Student: The target is the YgiT-type zinc finger domain-containing protein from Viridibacillus.

Target sequence: MICGKCDCEKKPALVVQNFKLNGGELHIQNIPSSLCDCDVWIAPSIRMELQRYATENSHLQGIHNISFEEI

Starting nanobody: EVQLVESGGGLVQPGGSLRLSCAASGFTFEKYPMSWVRQAPGKGLEWVADIDSKGKETYYVDSVKGRFTISRDNAKKSLYLQMNSLRAEDTAVYYCARLERGLVFLEDLEHRGQGTLVTVSS

Folding the sequences together gives this model.
Amino acid sequence: MICGKCDCEKKPALVVQNFKLNGGELHIQNIPSSLCDCDVWIAPSIRMELQRYATENSHLQGIHNISFEEI
Amino acid sequence: EVQLVESGGGLVQPGGSLRLSCAASGFTFEKYPMSWVRQAPGKGLEWVADIDSKGKETYYVDSVKGRFTISRDNAKKSLYLQMNSLRAEDTAVYYCARLERGLVFLEDLEHRGQGTLVTVSS
Repeated sequence: MICGKCDCEKKPALVVQNFKLNGGELHIQNIPSSLCDCDVWIAPSIRMELQRYATENSHLQGIHNISFEEI
Repeated sequence: EVQLVESGGGLVQPGGSLRLSCAASGFTFEKYPMSWVRQAPGKGLEWVADIDSKGKETYYVDSVKGRFTISRDNAKKSLYLQMNSLRAEDTAVYYCARLERGLVFLEDLEHRGQGTLVTVSS
């Protein structure tokens, strides 16, 4: 995948994303992505899994750390 | 001001085809990956397809794979969705969307158009 901003090839990487819940936060590690210095892209199938997990756990309180492989 | 305007929706029978268009203005279209998202009646938004900024790589959710084709024309600042073998479950308002860095959740989507209605019914 070529980045339209810098014309570099985005490379596979594992990233962390932090998501707000209803009074809590999910910190999800090891998310498959494609990235370069100026952009991060996460595939739609991966976004759907992240959204599903966040919805199922929307009532968690405090900070919760989990790897993408465990959701 | 970023503007995205969808068109081409309508009523079609199951097994039919439609081609959606999206006219983009107010930003450098060719620098951004783009997406189609949809919202079925009484349901939330869902991802449909992504295309990279160059139009070289495309990605589809499983429910549309093999039936839908996303494309873009950077010279015309336009995004397209060819929808074939349409099913009743494809009935939705379809939105053209610009993908921001690291976007994950549909509620965080900043730039989408007004939508175009696709109804698949016999």

Tutor: The structures and binding effects, however plausible, are computed rather than measured.

Student: Numbering each chain sequentially, what do the binder substitutions P33I in CDR1 and K56R in CDR2 do?

Tutor: The modelled interface improves, and this mutant becomes the running best. P33 only grazes target D39, whereas I33 rests against target W41, a good partner for a hydrophobic side chain. Position 56 makes no lasting contact either way, so I33 is the likelier contributor, though neither substitution is tested alone.

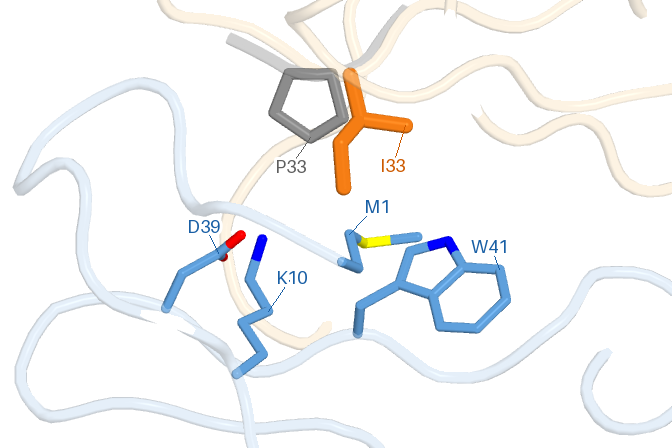
P33I, with the old side chain gray, the new one orange, and target M1, K10, D39 and W41 blue. Throughout, dashed lines are the polar contacts of just the one model drawn; some don't hold up in repeat predictions, and the text doesn't count them.

Student: What about adding R101S in CDR3?

Tutor: It is predicted to bind better and is carried forward. Arginine hydrogen-bonds to the backbone of target D37 and C38; serine bonds to that of V40 instead, still touching D39. A small polar residue may fit more easily against this strand.

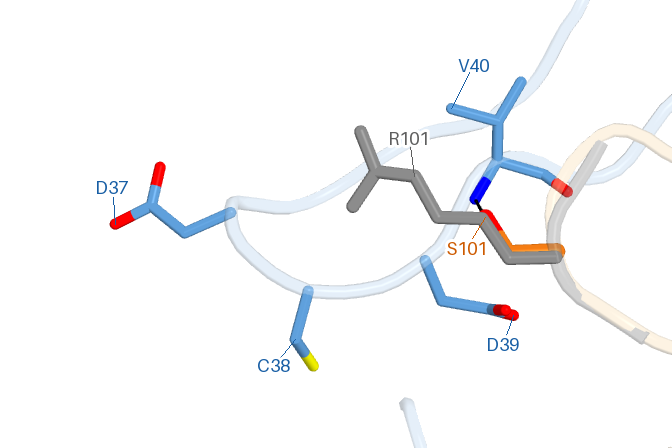
R101S beside target D37, C38, D39 and V40.

Student: And D50F with S53D in CDR2?

Tutor: The modelled interface deteriorates sharply, and the binder shifts. Phenylalanine touches target P44 and M48 but cannot replace aspartate's salt bridge to R47 or hydrogen bond to W41. D53 loses serine's bonds to the backbone of target I2 and G4. Either loss could matter.

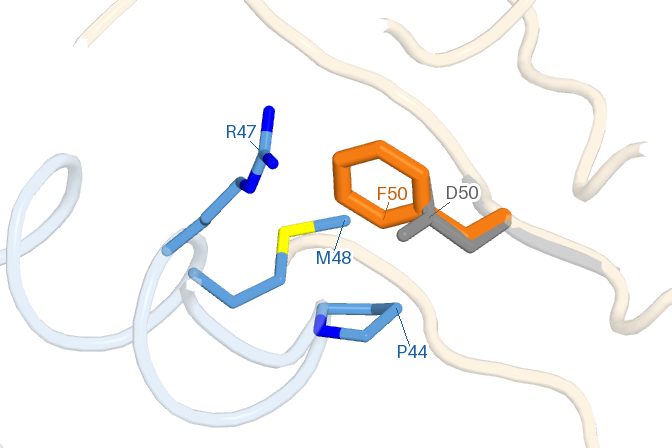
D50F near target P44, R47 and M48, with the old binder laid onto the new pose.

Student: Suppose S53D comes with V104T in CDR3?

Tutor: Predicted binding is far worse, with no reliable placement of the binder. In the running best, V104 nestles among target Q17, F19, R47 and L50. Threonine's hydroxyl may suit that partly greasy site poorly, but S53D could also be responsible.

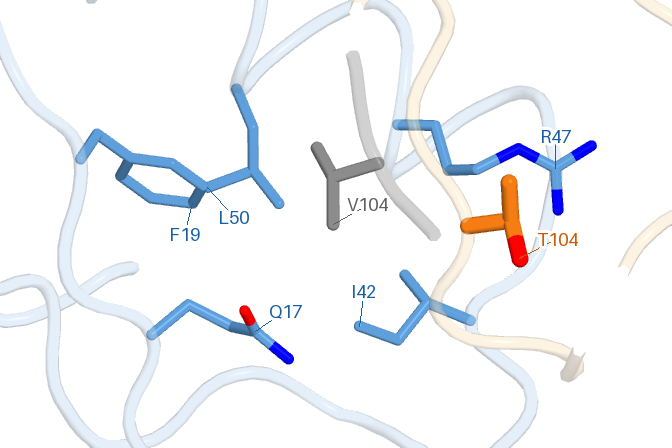
V104T laid onto the earlier pose, among target Q17, F19, I42, R47 and L50.

Student: How does G102P in CDR3 fare?

Tutor: It is predicted to bind far worse. Glycine forms a backbone-to-backbone hydrogen bond with target V40. Proline touches target Q17 and V40 but loses that bond, plausibly because it lacks an amide hydrogen and restricts the loop's shape.

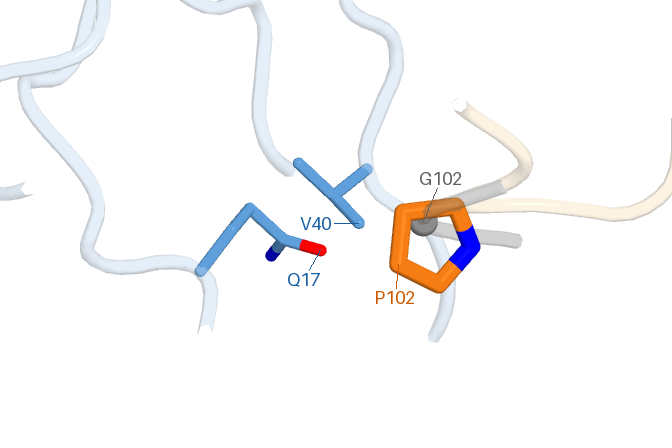
G102P with target Q17 and V40.

Student: What of K31V in CDR1 with K54Y in CDR2?

Tutor: Predicted binding is about the same, so neither is kept. V31 still touches target G4 and adds K5. Y54 stays against target I2 and trades the salt bridge with D7 for a hydrogen bond, while binder S53 loses its bond to I2. The gains and losses may cancel.

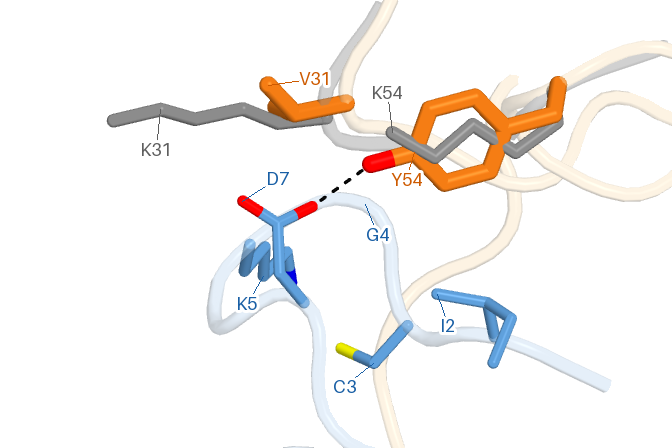
K31V and K54Y with target I2, G4, K5 and D7.

Student: And V104S alone?

Tutor: This mutant is predicted to bind far worse, and no dependable pose emerges. Serine is smaller and more polar than valine, so I infer that the patch around target F19 and L50 needs hydrophobic cover. That also fits the threonine mutant.

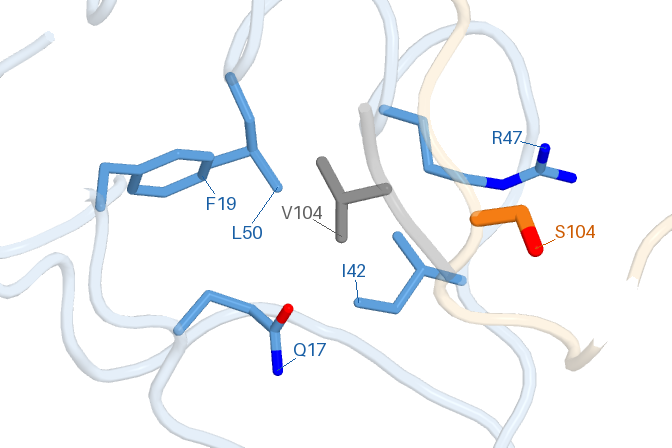
V104S among target Q17, F19, I42, R47 and L50.

Student: What happens with S101H?

Tutor: The modelled interface deteriorates. Histidine keeps the bond to target V40's backbone and adds others to C38 and D39, so the contacts don't explain it. Since arginine also trails serine, bulk here may carry a cost.

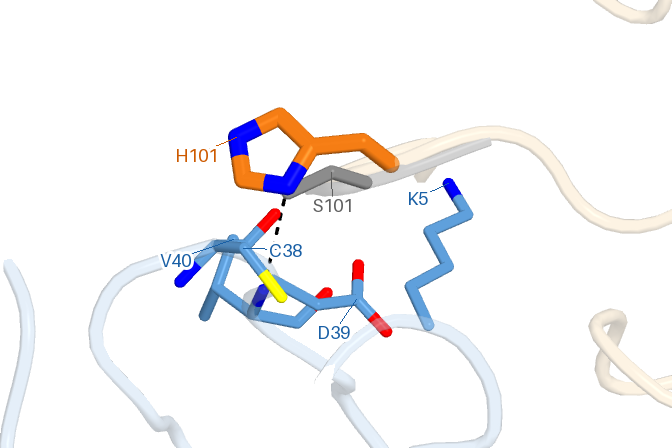
S101H beside target K5, C38, D39 and V40.

Student: Further along CDR3, what does L106V do?

Tutor: The modelled interface holds steady, and leucine stays. Both residues lie against target Q51 and hydrogen-bond to it through their backbone, which may make the side chain's size unimportant.

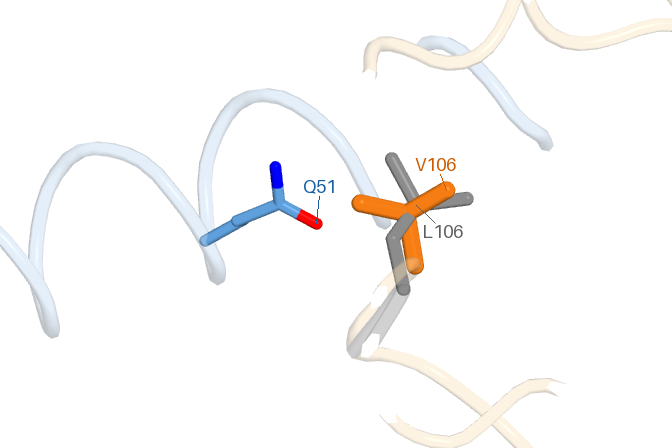
L106V next to target Q51.

Student: How about I33Q with G102D?

Tutor: Predicted binding is far worse, and the binder's position becomes uncertain. Glutamine puts a polar group where isoleucine meets target W41, and aspartate adds bulk and charge where glycine bonds to target V40. Their effects can't be separated.

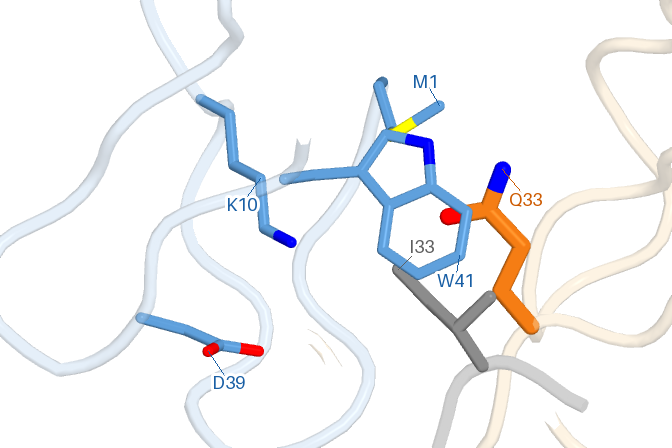
I33Q with target M1, K10, D39 and W41.

Student: And Y59N in CDR2 with G102R?

Tutor: The modelled interface deteriorates greatly. Tyrosine's ring lies against target M1, W41 and P44, while asparagine finds no stable partner. R102 merely brushes target Q17, without glycine's bond to V40. Binder D50 also loses its links to target W41 and R47, so the disturbance spreads.

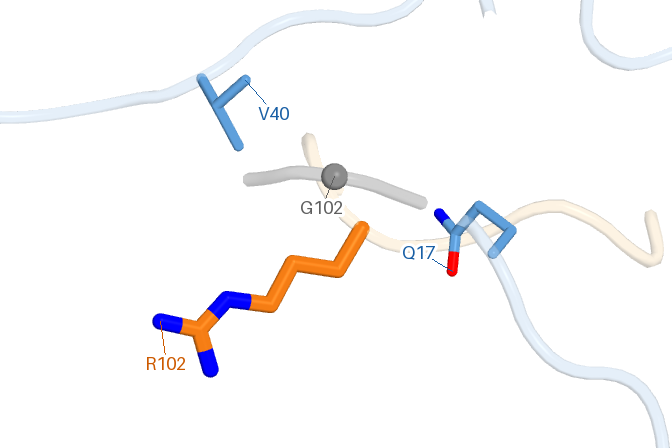
G102R with target Q17 and V40.

Student: What if Y59T accompanies S101H?

Tutor: That pair is predicted to bind far worse. T59 retains target W41 and P44 but loses M1, and H101 bonds to target C38 and D39 rather than V40. S101H alone costs less, which suggests that tyrosine's reach matters.

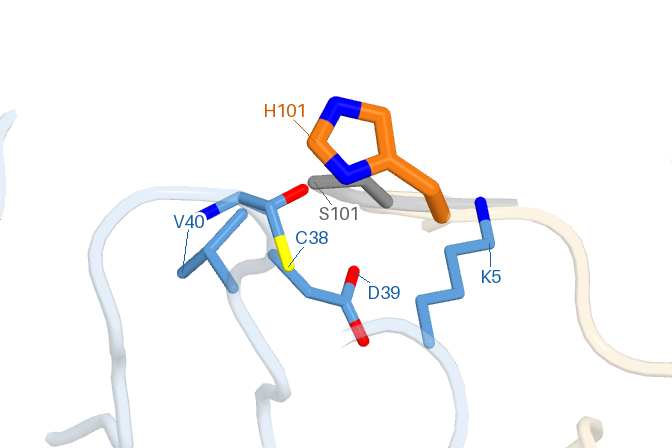
S101H in the double mutant, with target K5, C38, D39 and V40.

Student: What does reversing a charge with K31E do?

Tutor: Predicted binding is essentially unchanged, and the running best stands. Glutamate touches target G4 and K5, as valine does, with no salt bridge to K5. The position seems tolerant of either charge.

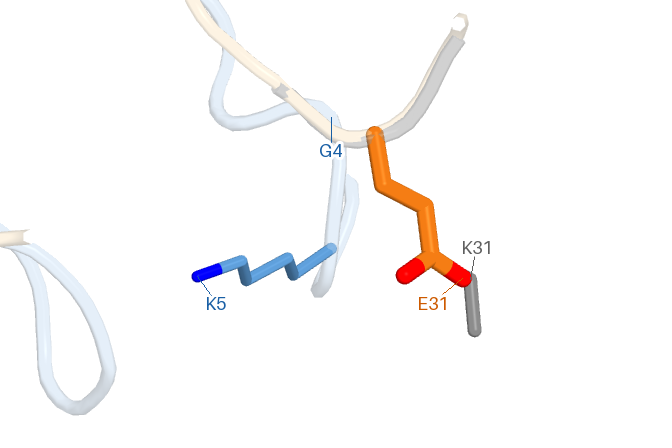
K31E beside target G4 and K5.

Student: And S35E in CDR1?

Tutor: The mutant is predicted to bind worse. Serine hardly reaches target R47, whereas glutamate forms a salt bridge with it. However, binder Y59 and V61 lose touch with target P44, and binder L106 loses its bond to Q51. Accommodating the longer side chain may cost more than the bridge returns.

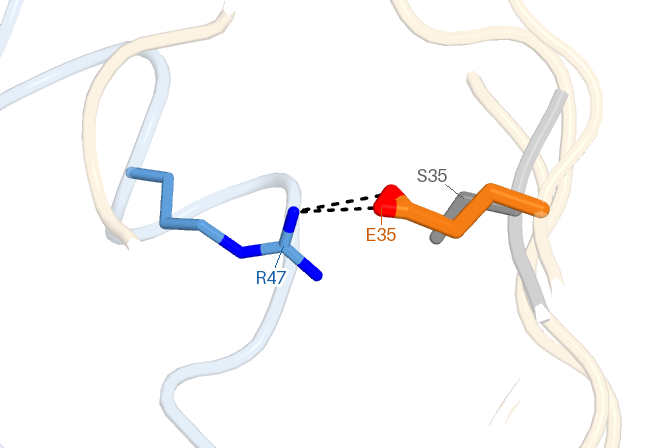
S35E with target R47.

Student: What comes of D52Y in CDR2?

Tutor: The modelled interface deteriorates severely. Tyrosine keeps aspartate's contact with target M1 and adds K10 and W41, while binder V61 and L106 lose their packing against target P44 and Q51, respectively. The ring may crowd the site, but the contacts don't readily explain so large a drop.

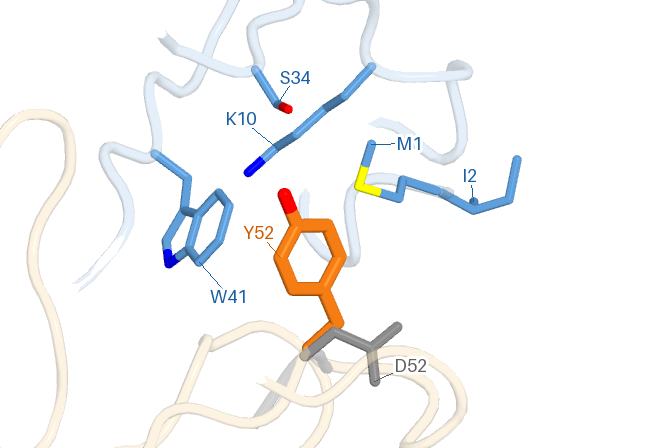
D52Y among target M1, I2, K10, S34 and W41.

Student: How about L99T with S101G in CDR3?

Tutor: Together they are predicted to bind far worse. Leucine leans on target R47, which the shorter threonine scarcely reaches. G101 bonds to the backbone of target I42, giving up serine's contacts with D39 and V40. Lost packing or a looser loop could be the cause.

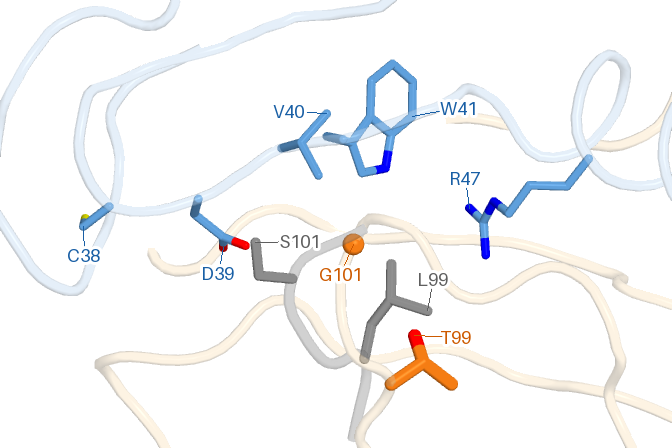
L99T and S101G with target C38, D39, V40, W41 and R47.

Student: And F105L with L106P in the same loop?

Tutor: The modelled interface improves, making this the running best. L105 keeps target F19 and Q51 but gives up L50 and A54; P106 touches Q51 without the former backbone bond. Elsewhere, binder G102 gains a bond to target Q17, and framework L45 and E46 reach target Q51 and M48, though contacts with target I2 are lost. Proline may stiffen the loop helpfully, or leucine may let it settle differently; neither is isolated.

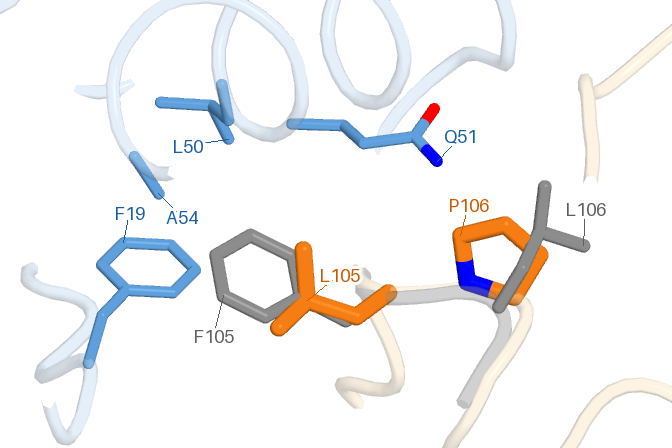
F105L and L106P with target F19, L50, Q51 and A54.

Student: Which design is best overall?

Tutor: The one carrying P33I, K56R, R101S, F105L and L106P. It is predicted to bind far better than the start, with a confidently modelled interface.

Final sequence: EVQLVESGGGLVQPGGSLRLSCAASGFTFEKYIMSWVRQAPGKGLEWVADIDSKGRETYYVDSVKGRFTISRDNAKKSLYLQMNSLRAEDTAVYYCARLESGLVLPEDLEHRGQGTLVTVSS

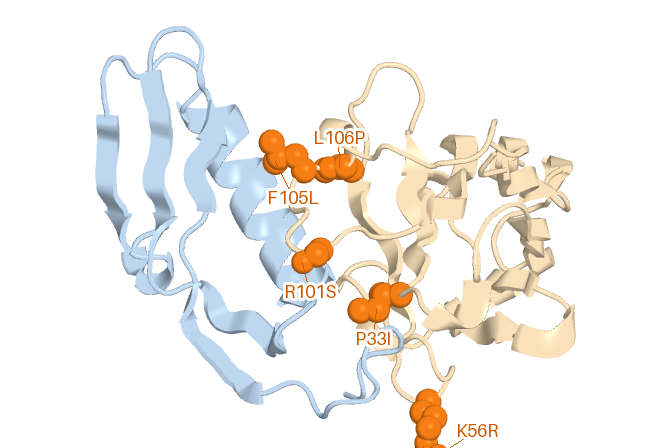
The final complex, with the target pale blue, the binder pale orange, and side chains differing from the start as orange spheres.

Student: What does this target want from a binder?

Tutor: The predictions favor hydrophobic V104 against target F19 and L50, and G102 and small, polar S101 along the backbone of target V40. With less certainty, because the evidence comes from paired substitutions, they favor hydrophobic I33 and aromatic Y59 around target M1 and W41, acidic D50 and nonpolar L99 at target R47, S53's hydroxyl by target G4, and L105 with P106 near target Q51.

Binder position 31 appears tolerant. The predictions disfavor polar residues at 104, replacing glycine at 102, bulk at 52 or 101, and glutamate at 35, even where the new side chain adds contacts.